# Designing a minibinder for a STAS/SEC14 domain-containing protein

The target is a STAS/SEC14 domain-containing protein from Marinicauda salina.

Target sequence: MVDEADDSLDSGIRLEFDREGGFVVARVTGRRTVERGHAARTETVAFLERFDTRRVLLDLRAGDYPPDLDDSAESIIRVFRPLKGLTIALLVRPEQRDLGVVAKVVTTGNWNEMRLFEDVDSARAWLTDAP

Starting binder sequence: GMTKEEKFKRVSELSQEKVKIYYIHDKNGYLSPEEYEELEEKAYEKLELLQELAKMELTEKERKKVSNSIENAKFMIGLLPYLR

Backbone model:
């Protein structure tokens, strides 16, 4: 068993359902690679289907994204590409703001709504009030 | 023509220039026809440079990076119509 094989099998996404708020919390960790993105897409689609919701708190703060922002934004959007009608609160560190803007802009063009937050309570409040 | 290193540098510059246009869209909710055309031209220039790089002598690490970036560039081009 080698670390490279473990990375390819481990998506680096943790999914949970916030029962009080009625939305999925997706927490991204570690190095974001194409292979991990494909795994994360599969897990995320299944999880959203299981809990029958289109509302997601996507927490990028522990993710290590490629320096090219097109590549980084693609890795985020690919996870949600199979789905439409998502409402996504994108939670970022201040230094991730450019990534957040790119992801937000291109996600809007993919039949989803995304809003950028640096504060978790604001993100949760917005998701709770979203239509 | 351009060296491998110059092509990689231009690819990086194009990505940074595109970010500025993404910010315009974020602020306004749309792009003017001129801004959209600029974004489109930069996106296709980036893809063309990456495809040229793929034909050059690359290390294994560079080849994987370029291959992934080509896939990503094509994906992002497919999203351009939604930014009008």
């Amino acid at each position: 068993m080698v670390d490279e094989a473990d990375d390819s099998l481990d998506s680096g996404i943790r999914l949970e359902f916030d029962r009080e708020g009625g939305f999925v919390v997706a927490r991204v960790t570690g190095r974001r690679t194409v292979e991990r993105g494909h795994a994360a897409r599969t897990e995320t689609v299944a999880f959203l289907e299981r809990f029958d919701t289109r509302r997601v708190l996507l927490d990028l703060r522990a993710g290590d994204y490629p320096p090219d922002l097109d590549d980084s934004a693609e890795s985020i959007i690919r996870v949600f590409r199979p789905l439409k009608g998502l409402t996504i609160a994108l939670l970022v560190r201040p230094e991730q703001r450019d990534l957040g803007v790119v992801a937000k802009v291109v996600t809007t063009g993919n039949w989803n709504e995304m809003r950028l937050f640096e504060d978790v309570d604001s993100a949760r409040a917005w998701l709770t009030d979203a239509p | 023509g351009m060296t491998k290193e110059e092509k990689f540098k231009r690819v990086s510059e194009l990505s940074q220039e595109k970010v500025k246009i993404y910010y315009i869209h974020d602020k306004n909710g749309y792009l003017s026809p001129e801004e959209y055309e600029e974004l489109e031209e930069k996106a296709y220039e980036k893809l063309e440079l990456l495809q040229e790089l793929a034909k050059m002598e690359l290390t294994e690490k560079e080849r994987k990076k370029v291959s992934n970036s080509i896939e990503n560039a094509k994906f992002m081009i497919g999203l351009l119509p939604y930014l009008r």

All structures and binding outcomes here are computed rather than measured.

Round 1. Problem: True or false: replacing N with L at binder position 68 costs some binding? Solution: False; predicted binding is retained. Either side chain rests against target V34 from the binder's third helix. Salt bridges from binder K64 and E71 to target E35 and R78 disappear without apparent net cost. The starting design remains the template, the best design so far.

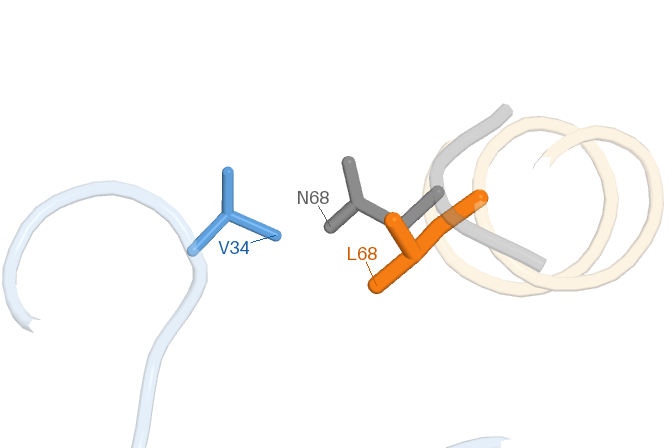
N to L at position 68 near target V34, with the old side chain gray, the new one orange and target residues blue. Only one of the repeated predictions is pictured each time, with dashes for its possible hydrogen bonds; some don't hold up in repeat predictions, and the text doesn't count them.

Round 2. Problem: How does a variant with Y to D at position 82 and L to M at position 83 compare with the template? Solution: Its predicted affinity is a close match. Binder position 82 trades ring packing against target G109 and W111 for a salt bridge to target R81, perhaps an even exchange. M83, like leucine, touches target V105. Neither replacement is kept.

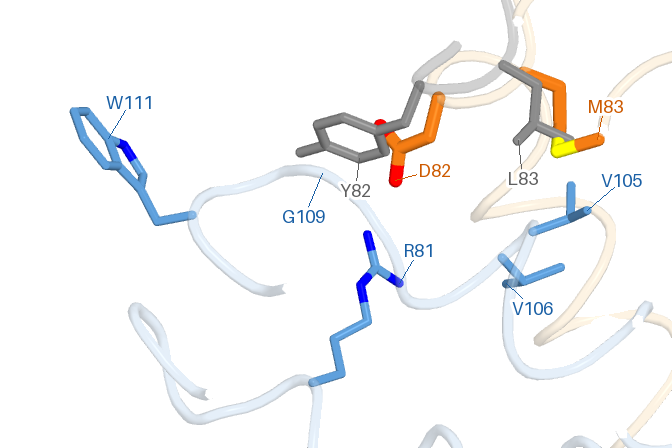
Y to D at position 82 and L to M at position 83, with target R81, V105, G109 and W111.

Round 3. Problem: Does K to R at position 65 make this a weaker binder? Solution: Not weaker, just equivalent in the prediction. Neither side chain holds a lasting contact with the target in this pose, and the template stands.

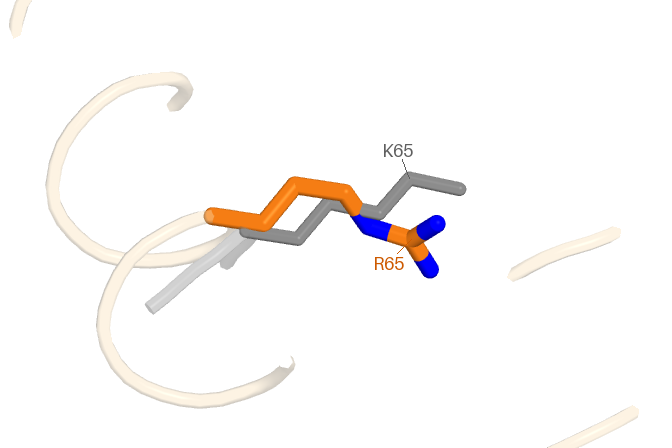
K to R at position 65, with no target residue near enough to draw.

Round 4. Problem: Does Y to P at position 22 make the association less stable? Solution: Yes, it is predicted to be far less stable. Binder Y22 lies against target V102 and V106, whereas the variant cannot be placed reliably. Proline removes the aromatic ring and lacks a backbone hydrogen-bond donor, so it probably disturbs both this packing and the first helix. Tyrosine stays.

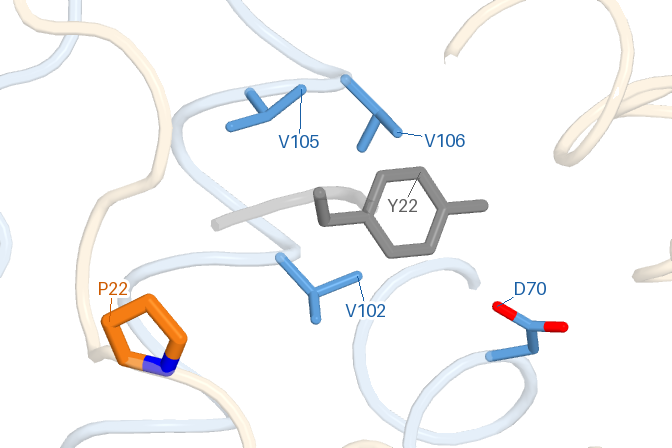
Y to P at position 22, overlaid on the template's pose, with target D70, V102, V105 and V106.

Round 5. Problem: What is the expected outcome of K to R at position 46? Solution: Binding is likely improved. From the second helix, lysine pairs with target D68 and D70. Arginine keeps both salt bridges, adds one to target D71 and leans against D70, plausibly because its broad charged group spans the acidic cluster better. Binder F75 and M76 gain packing against target R78 and I77 respectively, while binder V19 leaves target L69. This becomes the template.

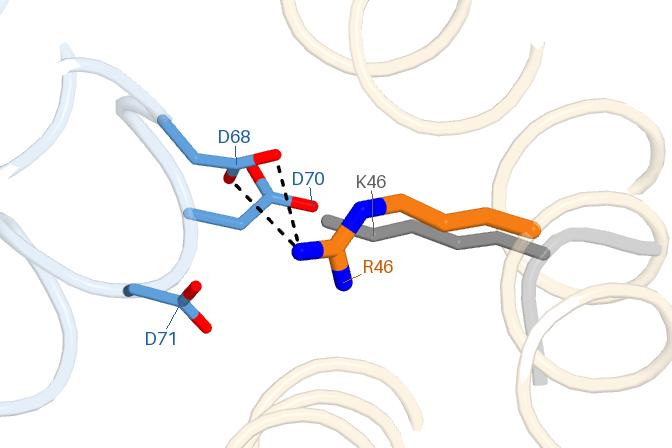
K to R at position 46, with target D68, D70 and D71.

Round 6. Problem: True or false: S to L at position 12, with L to M at position 83, costs some binding? Solution: False; computed binding holds. In the first helix, S12 only grazes target D68, while leucine settles against target P67 and D68. Position 83 keeps its contact with target V105, but binder M76 loses one with target E74. The template is unchanged.

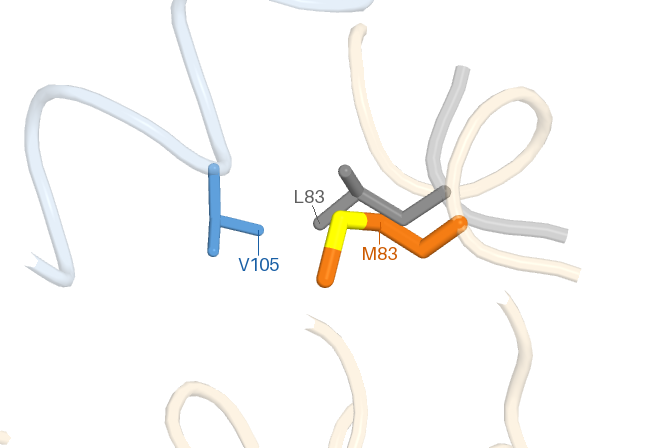
L to M at position 83, with target V105.

Round 7. Problem: How does affinity compare after Y to F at position 22 and F to Y at position 75? Solution: It is predicted to match the template closely. Either ring at binder position 22 covers target V102, V105 and V106, suggesting that the hydroxyl is dispensable. Binder Y75 still meets target E74 and I77, though no longer R78. Neither replacement carries forward.

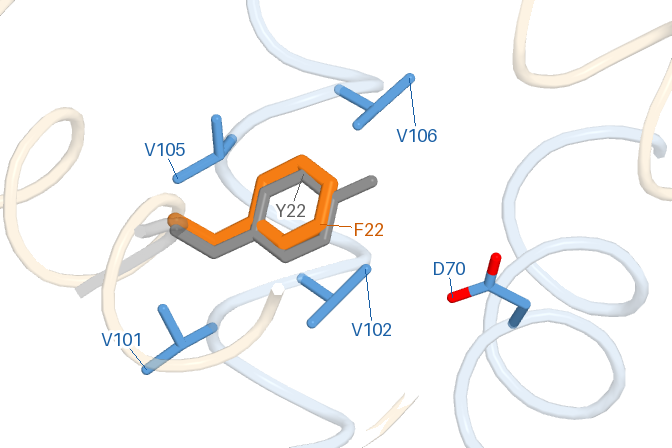
Y to F at position 22, with target V101, V102, V105 and V106.

Round 8. Problem: Do D to S at position 26 and E to P at position 71 weaken the binder? Solution: No; it is predicted to bind more strongly, in fact. Binder D26 touches target V101 and V105 and forms a salt bridge with target K104; serine keeps only packing against K104. Binder E71 merely brushes target R78, and proline has no steady partner.

The pose also shifts. Binder S15 moves its hydrogen bond from target D68 to D70, binder Y22 reaches target V101, and binder K65 pairs with target D71. Binder K18 and Y23 lose their polar links to target D70 and D98. The gain may come from this repositioning, but neither replacement can be credited alone. Both enter the template.

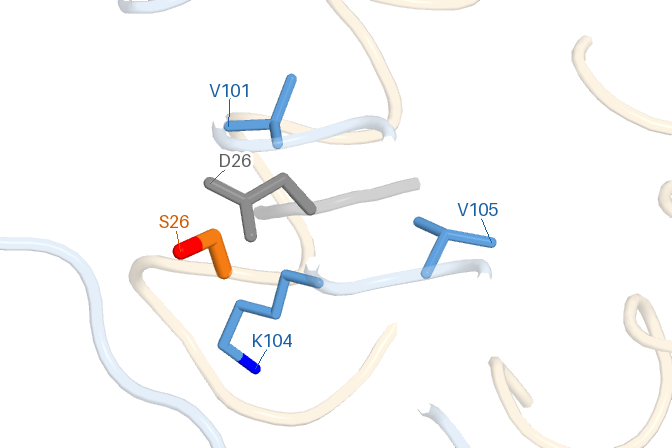
D to S at position 26, with target V101, K104 and V105.

Round 9. Problem: On this template, does K to R at position 65 destabilize the association? Solution: No, modelled stability is about the same. Binder K65 now forms salt bridges with target D68 and D71, and arginine simply reproduces them. Lysine stays.

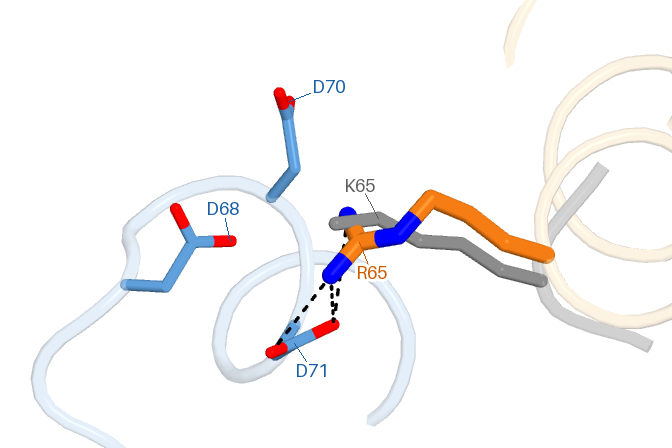
K to R at position 65, with target D68, D70 and D71.

Round 10. Problem: What should we expect from K to R at position 65 plus S to R at position 69? Solution: Likely comparable binding. In the third helix, S69 has no steady partner, whereas arginine lies against target D70 and pairs with target D71 and E74. Binder R65 keeps target D71 but loses D68, so the arginines may be competing for one acidic patch. The template stands.

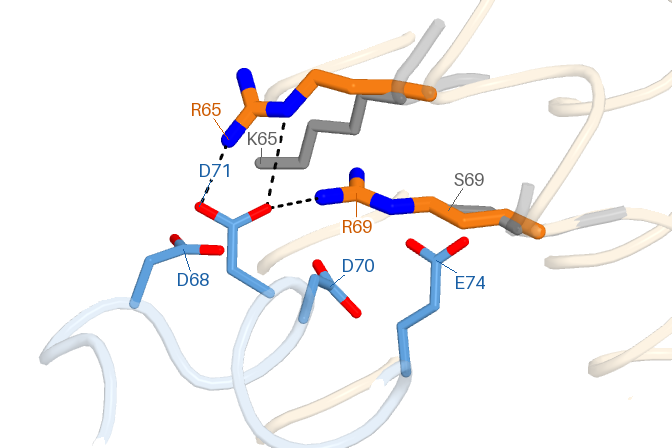
K to R at position 65 and S to R at position 69, with target D68, D70, D71 and E74.

Round 11. Problem: True or false: N to D at position 72 costs some binding? Solution: False; predicted binding is retained. Aspartate preserves the contact with target I77 and adds packing and a salt bridge with target R78, to which binder N68 gains a backbone hydrogen bond. It also brings negative charge close to target E74, which may cancel the benefit. Asparagine stays.

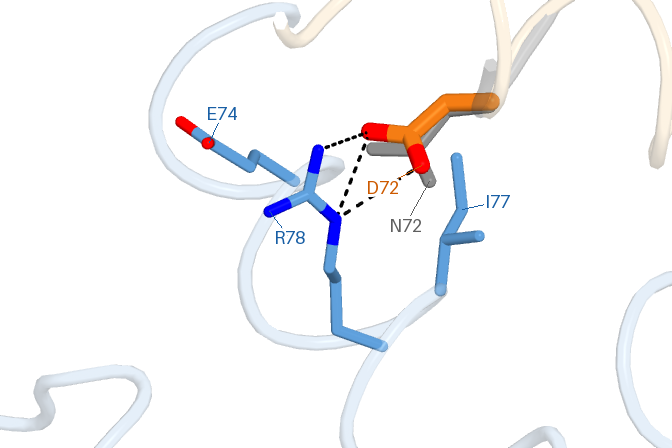
N to D at position 72, with target E74, I77 and R78.

Round 12. Problem: How does S to T at position 12, with Y to R at position 23, compare with the template? Solution: Its predicted affinity falls far short. Threonine loses serine's faint contact with target D70. Binder position 23 gives up packing against target R97 and V101 for a salt bridge to target D98. Losing the ring is a plausible cause, though the replacements are not separated. Both are dropped.

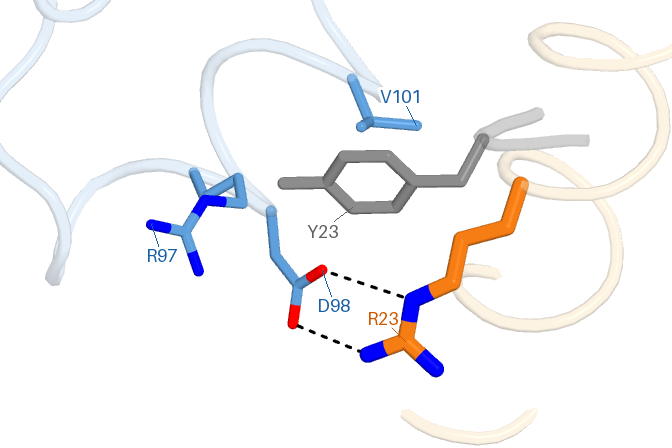
Y to R at position 23, with target R97, D98 and V101.

Round 13. Problem: Do Y to W at position 22 and N to Y at position 68 make a weaker binder? Solution: Yes, the prediction is weaker. Tryptophan meets the same target valines as tyrosine, V101, V102 and V105. Binder position 68 exchanges its hydrogen bond and packing with target E74 for packing against target R78, and binder L83 leaves target V105. Either added bulk or the missing hydrogen bond could be responsible. The template is unchanged.

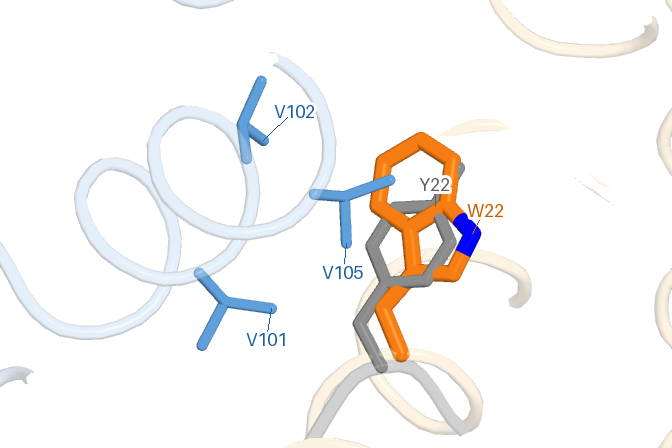
Y to W at position 22, with target V101, V102 and V105.

Round 14. Problem: Do N to L at position 68 and L to V at position 83 make the association less stable? Solution: Yes, computed stability falls. Binder L68 cannot make asparagine's hydrogen bond to target E74 and only skims E74 and R78. The shorter V83 loses target V105, and binder Y22 loses target V102. Leucine is tolerated in round 1, but there position 68 faces target V34, so its surroundings may matter. Neither replacement is kept.

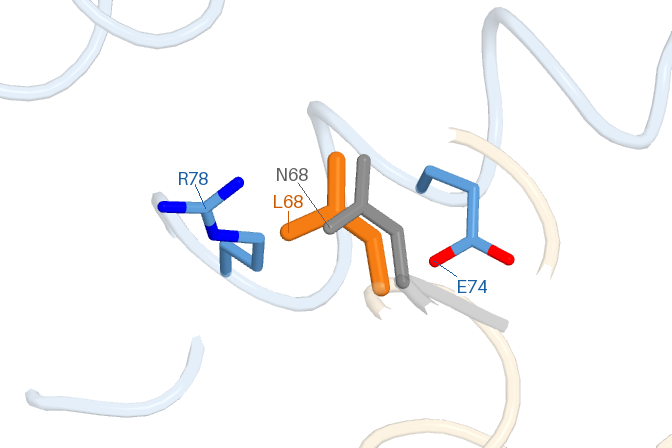
N to L at position 68, with target E74 and R78.

Round 15. Problem: What is the expected outcome of Y to H at position 23 with S to R at position 69? Solution: Binding is likely improved. Histidine preserves ring packing against target R97 and V101 and adds a hydrogen bond to target D98. Unlike serine, binder R69 reaches target D70 and forms a salt bridge with target D71. Binder S26 also gains a hydrogen bond to target K104. Either replacement may contribute, and both join the template.

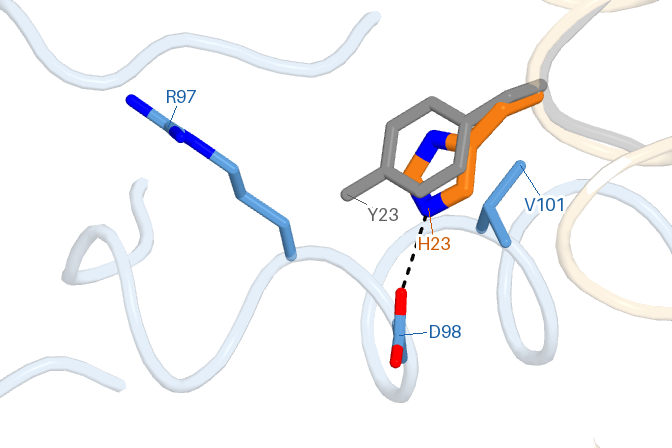
Y to H at position 23, with target R97, D98 and V101.

Round 16. Problem: True or false: R to E at position 46, with K to N at position 65, costs some binding? Solution: True, predicted binding drops. Binder position 46 loses its salt bridge to target D70, while position 65 only grazes target D71 before and after. Binder R69 switches its salt bridge from target D71 to D70. Reversing the charge beside an acidic patch is the likelier cause, and the template stands.

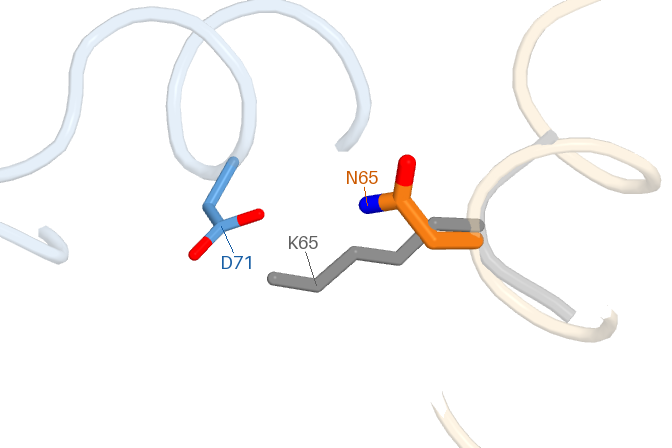
K to N at position 65, with target D71.

The best design comes from round 15 and is predicted to bind far better than the start. It carries Y to H at position 23, D to S at position 26, K to R at position 46, S to R at position 69 and E to P at position 71.

Final sequence: GMTKEEKFKRVSELSQEKVKIYHIHSKNGYLSPEEYEELEEKAYERLELLQELAKMELTEKERKKVSNRIPNAKFMIGLLPYLR

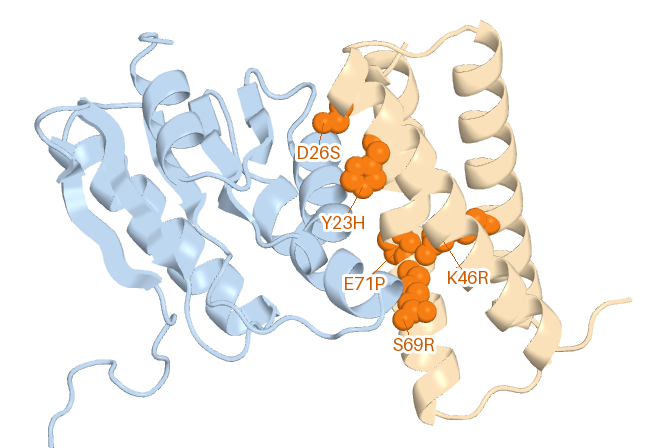
The final complex, with the target pale blue, the binder pale orange and side chains that differ from the start as orange spheres.

The predictions favor positive charge facing the target's acidic D68, D70 and D71. Arginine at binder position 46 is the only replacement that helps alone; R69 comes with a gain alongside H23, but not alongside R65.

They also favor rings on the first helix: tyrosine or phenylalanine at position 22 against the target's valines, and histidine at 23 for packing and hydrogen bonding. Hydrophobic binder F75, M76 and L79 together cover target I77, V105 and V106. Small polar binder residues S15, S26 and N68 supply hydrogen bonds to target D70, K104 and E74 respectively.

The predictions disfavor proline at binder position 22. With less certainty, because these come in pairs, they also disfavor arginine at 23, glutamate at 46, W22 with Y68, and L68 with V83. An extra salt bridge is no assurance of a predicted gain, especially when it displaces packing or brings like charges together.